# Mutating a minibinder against a coral F5/8 type C domain

The starting design is a 68-residue minibinder that lays an extended N-terminal segment and two helices against its target, an F5/8 type C domain-containing protein from stony corals (Scleractinia). All structures and outcomes here come from computer prediction, and real binding may differ.

Target: MQSGKIRDNQLTASSHAKHFEAFKARLHGQSCWRSVQNDTGEFLEINFSSQKTYVNGISTQGDPQADNWTQQYYVAYYWGSVWKNLTQAYIEDVKIFQGNWDRTSTIIHPLEQRFYATAVRIYPLKWHGNIALRLELYSC

Starting design: AEVVFRFKNEKDVKLFIEFLKEPKGRDIDTIKKAAKNILKKLKDNPDIPEEYKKELKEAYEELEKKEA

This is the structural model for those sequences.
């Protein structure tokens, strides 16, 4: 995402606040994505344009301009013509990621359970202030 | 602007080491900063085997070579 390989139209969301569009959610960027409302079920989506991508890590940051950040989230991925929730290794429970606690820190999660996907969604579960995200996905 | 990998035990450290050894496309600086942060935190942690501390340092040094 940082290199620009993912184009702006490949970043989408369930909704976005004015001036906080999904394409602004690039890690280390000067803005962020914010949903229109602070509800579970809101999501940020990264589409790999039908290209199979093996995802092995995730990093997140909060809103660089104000005290808004996502504290917990879960991940879904599109594979085999269905959306699947990323689960904890060796069990069926959905993995809950512990995210950010300030505007600027980068919280990195190497994935225990890695997956192939053509698209990925991040679903915020807890937040401070408003839902806000900057994001990087790592692949190998 | 700290880069933080949360770990509880040696299993988590091993997972991070494996992550460092996998091919990286971009954002290598963030990954390097995470590795340095972990090495600093592990210096005083008696619960993590010295073998893993050494392995992490070696993986980090390999990343430094690939930046060129």

Binder residues E2 and V4 form backbone hydrogen bonds with the target strand carrying T106 and I108. Binder F5, L15, F16 and F19 gather around target P110, while binder K11 and E22 form salt bridges with target E112 and R114. Further along, a binder loop and the second helix meet target H28 and Y138.

Each design is made from the running best, initially the starting design, and compared with it.

## V to A at position 3

Binder V3, in the N-terminal segment, packs against target T106. With alanine here, predicted binding is about the same. A3 only grazes target T106 and I108, and small contacts shift elsewhere. The neighboring backbone hydrogen bonds persist, which may explain why this side chain matters little. The starting design remains the running best.

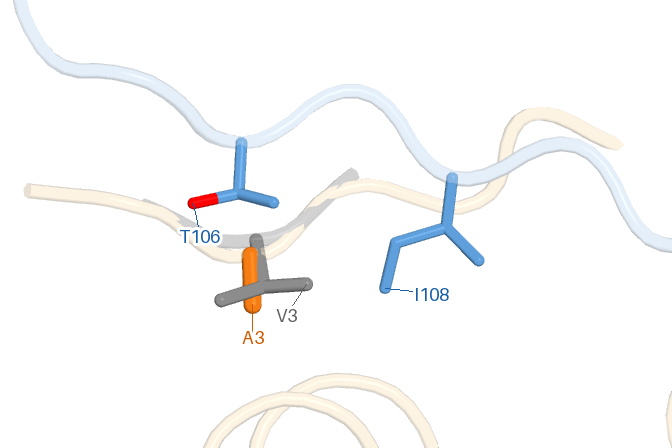
V to A at position 3 near target T106 and I108, with the old side chain gray, the new one orange and target residues blue. Throughout, dashed lines are the polar contacts of just the one model drawn; the text goes by what most predictions agree on, which may be fewer bonds.

## F to L at position 5

Binder F5 rests on target P110. The leucine design is expected to be a much weaker binder and is set aside. L5 still reaches P110 and adds target I108, so lost partners do not explain the result. A flat aromatic ring may fit the proline better than a branched side chain.

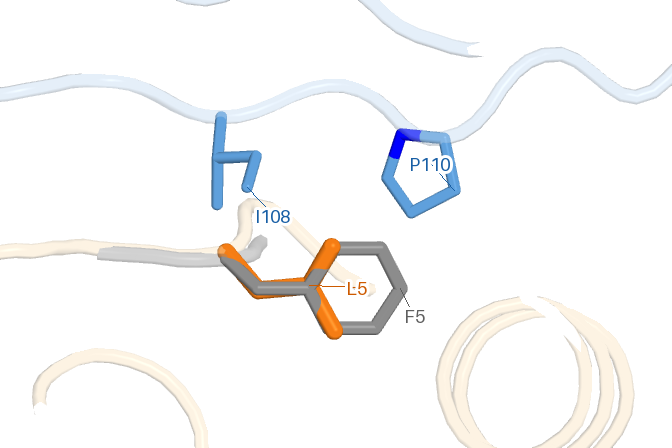
F to L at position 5, with target I108 and P110.

## F to A at position 5 and T to L at position 30

This design changes both binder F5, on target P110, and binder T30, which hydrogen-bonds to target H28 from the second helix. A much weaker binder is expected, and neither mutation is kept. A5 and L30 only brush the target, and hydrogen bonds from binder R6 and D27 also disappear. Either mutation, or both, could be responsible.

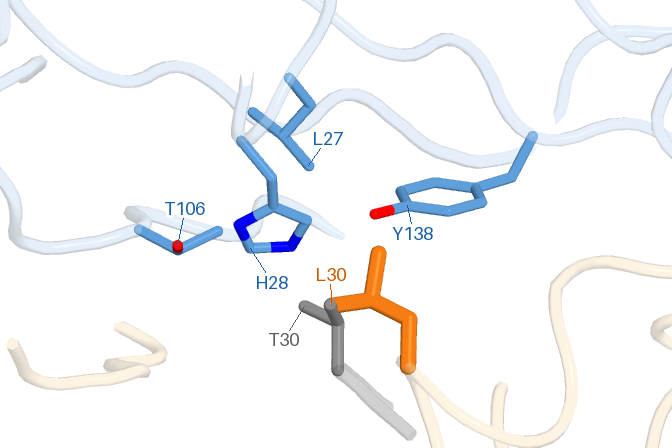
T to L at position 30, with target L27, H28, T106 and Y138.

## F to E at position 16

Binder F16, in the first helix, packs against target P110. Glutamate is expected to make a far weaker binder and is dropped. The binder no longer settles into a reliable position, so new contacts cannot be assigned. A charge is probably costly within this nonpolar cluster.

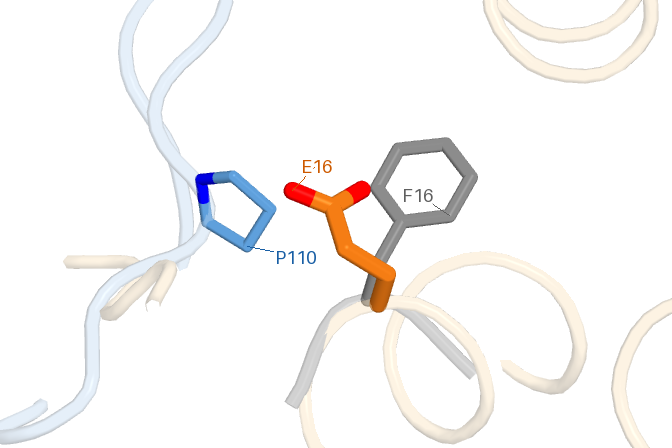
F to E at position 16 beside target P110, overlaid on the earlier design's pose.

## D to P at position 27

In the loop between the helices, binder D27 hydrogen-bonds to target H28 and Y138, and lies against Y138 and the similarly charged E136. Proline gives what is expected to be a much weaker binder, so aspartate stays. P27 touches E136 and Y138 but forms neither hydrogen bond. That loss, perhaps with strain in the loop, seems to outweigh any relief of repulsion.

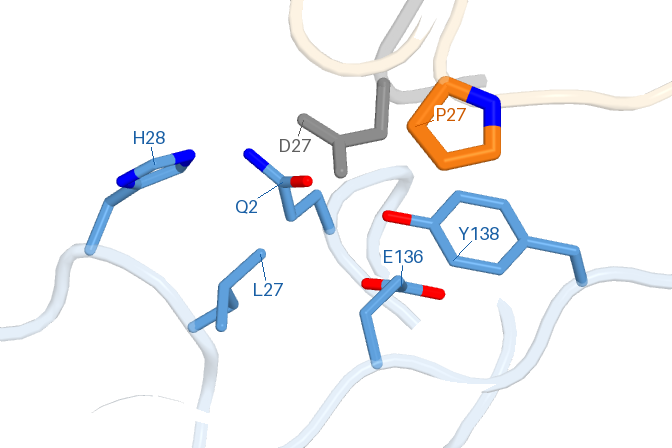
D to P at position 27, with target H28, E136 and Y138.

## L to K at position 15

Binder L15, in the first helix, lies across target P110, L111 and E112. The lysine design is expected to be a weaker binder and is not kept. K15 forms a salt bridge with E112 but leaves P110 and L111. An exposed charge pair apparently does not repay the lost nonpolar packing.

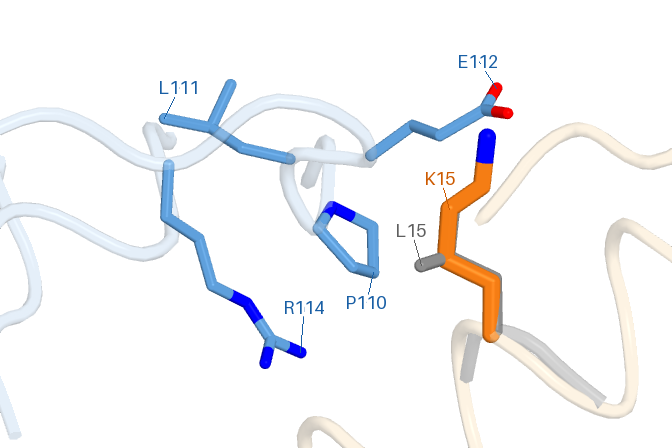
L to K at position 15, with target P110, L111, E112 and R114.

## R to D at position 6 and L to K at position 15

Binder R6 packs against target Q98 and W101 and hydrogen-bonds to the backbone of Q98 and G99. Its mutation accompanies the same replacement of binder L15 on target P110 to E112. The pair is expected to bind much more weakly and is discarded. K15 behaves as before, while D6 finds no lasting partner. Since lysine alone costs less, aspartate probably adds a penalty by leaving this patch uncovered.

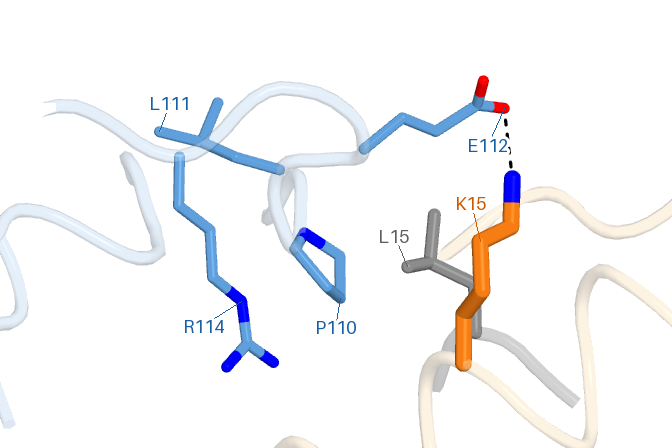
L to K at position 15 in the double mutant, with target P110, L111, E112 and R114.

## P to W at position 23 and D to N at position 27

Binder P23, just after the first helix, grazes target S139 and C140, while binder D27 bonds to target H28 and Y138. Changing both is expected to yield a far weaker binder, and the running best stands. W23 packs against Y138, and N27 trades the original hydrogen bonds for one to target E136. Losing the H28 bond again is suggestive, but the bulky tryptophan could also contribute.

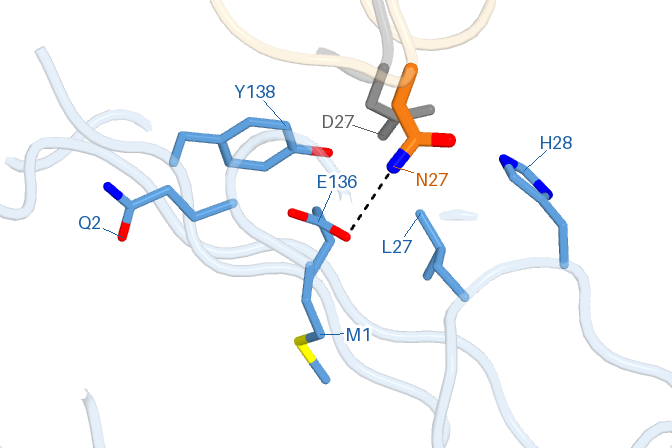
D to N at position 27, with target H28, E136 and Y138.

## L to N at position 15

Here asparagine replaces the binder leucine that covers target P110, L111 and E112. The result is expected to be a weaker binder, so leucine stays. N15 hydrogen-bonds to the backbone of P110 and L111, and binder D12 now sits near target E112, another negative charge. As with lysine, polar contacts seem a poor exchange for nonpolar packing.

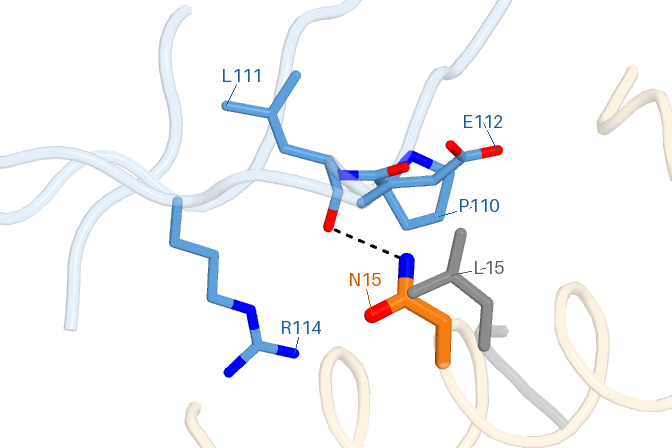
L to N at position 15, with target P110, L111, E112 and R114.

## F to Q at position 16

Binder F16, on target P110, now becomes a polar but uncharged residue. This design is expected to be a much weaker binder and is not carried forward. Again, no dependable placement emerges. Charge alone therefore cannot explain the glutamate result, and the large nonpolar ring probably supports the interface, the binder's fold, or both.

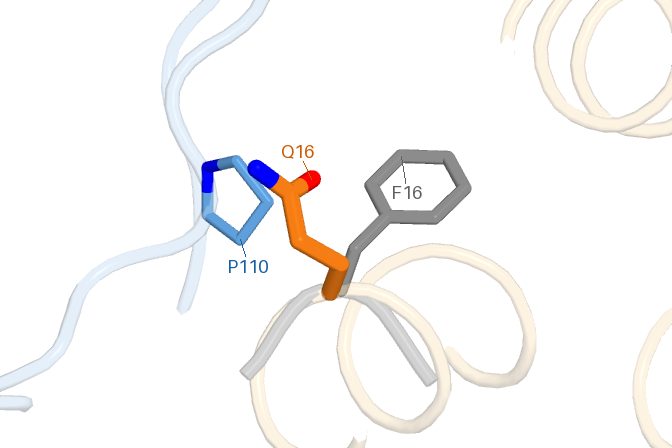
F to Q at position 16 beside target P110, superimposed on the earlier design's pose.

## E to Q at position 22

Binder E22, late in the first helix, pairs with target R114, hydrogen-bonds to N56 and touches C140. With glutamine, a weaker binder is expected, and glutamate is retained. Q22 keeps only the C140 contact, and binder D27 loses its bond to target Y138. The side chains are similar in size, which points to the negative charge as the useful feature.

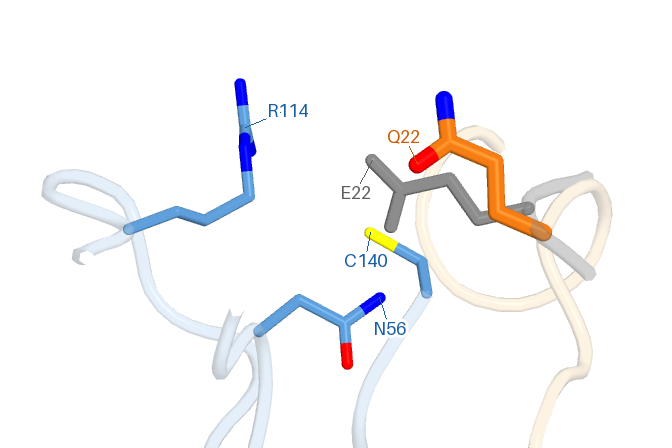
E to Q at position 22, with target N56, R114 and C140.

## A to E at position 34

Binder A34, in the second helix, lightly touches target I108. The glutamate design is expected to be a far weaker binder and is dropped. Its position on the target becomes uncertain. A longer, charged side chain probably has neither room nor a partner beside this hydrophobic residue.

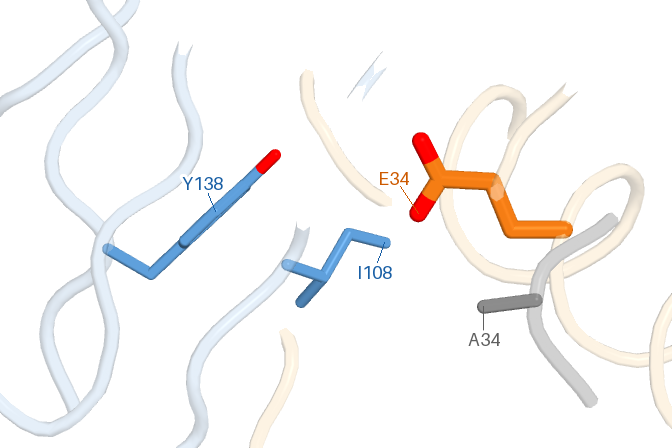
A to E at position 34, with target I108 and Y138.

## L to I at position 42

Binder L42, further along the second helix, has no persistent contact with the target. Isoleucine is expected to make a stronger binder, and this design becomes the running best. I42 also stays clear of the target, so contacts do not explain the gain. A change in the binder's internal packing is one possibility.

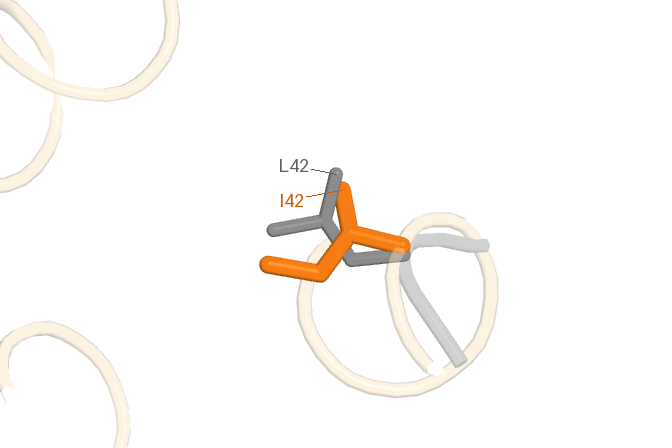
L to I at position 42, with no target residue near enough to show.

## P to V at position 23

Binder P23 makes only glancing contact with target S139 and C140. Valine leaves predicted binding essentially unchanged and is not adopted. V23 packs against target Y138 and binder K24 gains a backbone hydrogen bond with S139, but binder E22 loses its bond to target N56. These changes may roughly cancel.

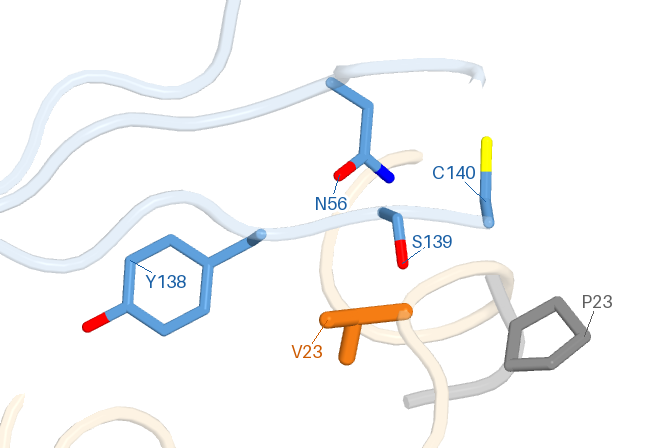
P to V at position 23, with target N56, Y138, S139 and C140.

## T to V at position 30

Binder T30 hydrogen-bonds to target H28, and valine swaps its hydroxyl for a methyl group. The design is expected to be a much weaker binder, so threonine stays. V30 merely skims H28 and its surroundings, while binder R26 and D27 lose packing with target E136, and D27 its bond to Y138. Because the shape barely changes, the hydroxyl is probably what matters, consistent with the earlier design containing L30.

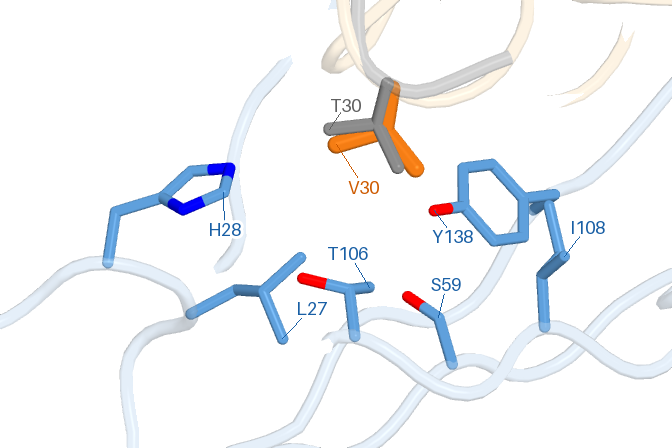
T to V at position 30, with target L27, H28, T106, I108 and Y138.

## L to I at position 15 and P to Y at position 23

Binder L15 covers target P110 to E112, and binder P23 grazes target S139 and C140. Together, the mutations are expected to give a stronger binder, and both join I42 in the running best. I15 keeps contact with P110 and E112, and Y23 packs against target Y138, although binder R26 and D27 lose contacts with target E136. Preserved nonpolar packing and a new aromatic contact may explain the gain, but neither mutation can be credited alone.

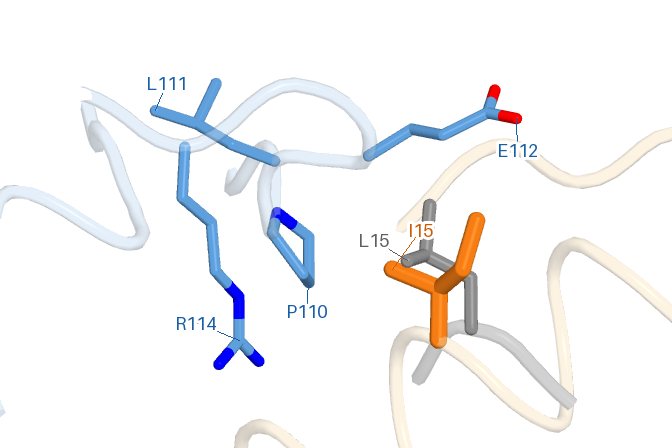
L to I at position 15, with target P110, L111, E112 and R114.

## A to G at position 1

Binder A1 rests against target T104. Glycine is expected to bind about equally well, and the running best keeps alanine. G1 hardly reaches T104, suggesting that this terminal contact contributes little.

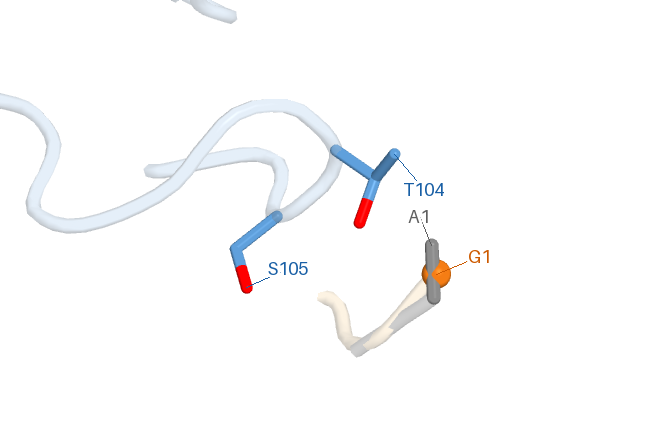
A to G at position 1, with target T104 and S105.

## R to P at position 6

Binder R6 lies against target Q98 and W101 and bonds to the backbone of Q98 and G99. With proline, the design is expected to be a stronger binder and becomes the running best. P6 gives up those hydrogen bonds but packs against target Q98, I107 and H109, while binder F5 gains contact with I108. Unlike aspartate, proline keeps this patch covered, and its ring may also stiffen the segment.

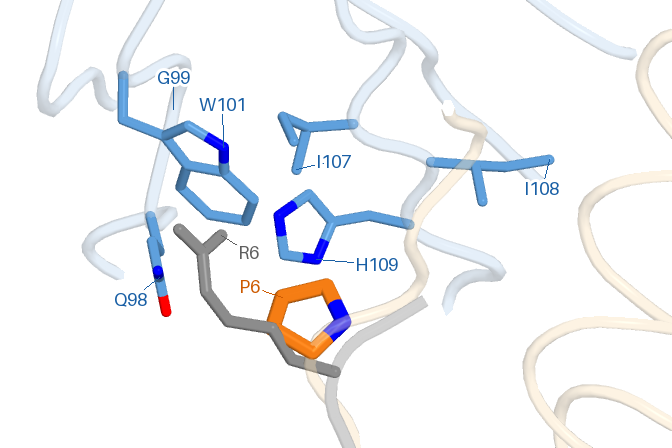
R to P at position 6, with target Q98, G99, W101, I107, I108 and H109.

## The final design

The best design overall carries P6, I15, Y23 and I42. It is expected to be a much stronger binder than the starting design, and its interface is modelled with confidence.

Final design: AEVVFPFKNEKDVKIFIEFLKEYKGRDIDTIKKAAKNILKKIKDNPDIPEEYKKELKEAYEELEKKEA

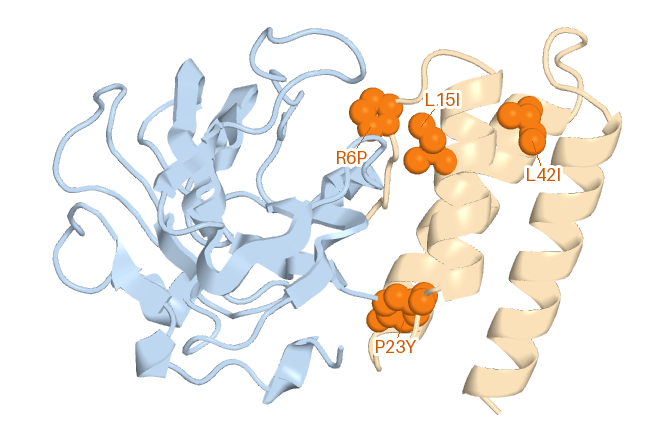
The final complex, with the target pale blue, the binder pale orange and the mutated side chains as orange spheres.

## What this target wants from a binder

The predictions favor backbone pairing with target T106 and I108, next to a nonpolar cluster around target P110. That cluster does best with phenylalanine at binder positions 5 and 16 and leucine or isoleucine at 15. Binder F19 and I31 also pack against the target, though neither is varied here. Proline suits position 6, tyrosine at 23 is favored in combination with I15, and isoleucine at 42 helps without touching the target.

Around this center, the predictions favor specific polar partners: binder E22 for target R114 and N56, and binder D27 and T30 for target H28. Positions 1 and 3 tolerate smaller side chains. The changes to avoid are smaller side chains at 5, polar or charged ones at 15 and 16, acidic ones at 6 and 34, and replacements that remove the charge at 22 or the hydrogen bonds to target H28.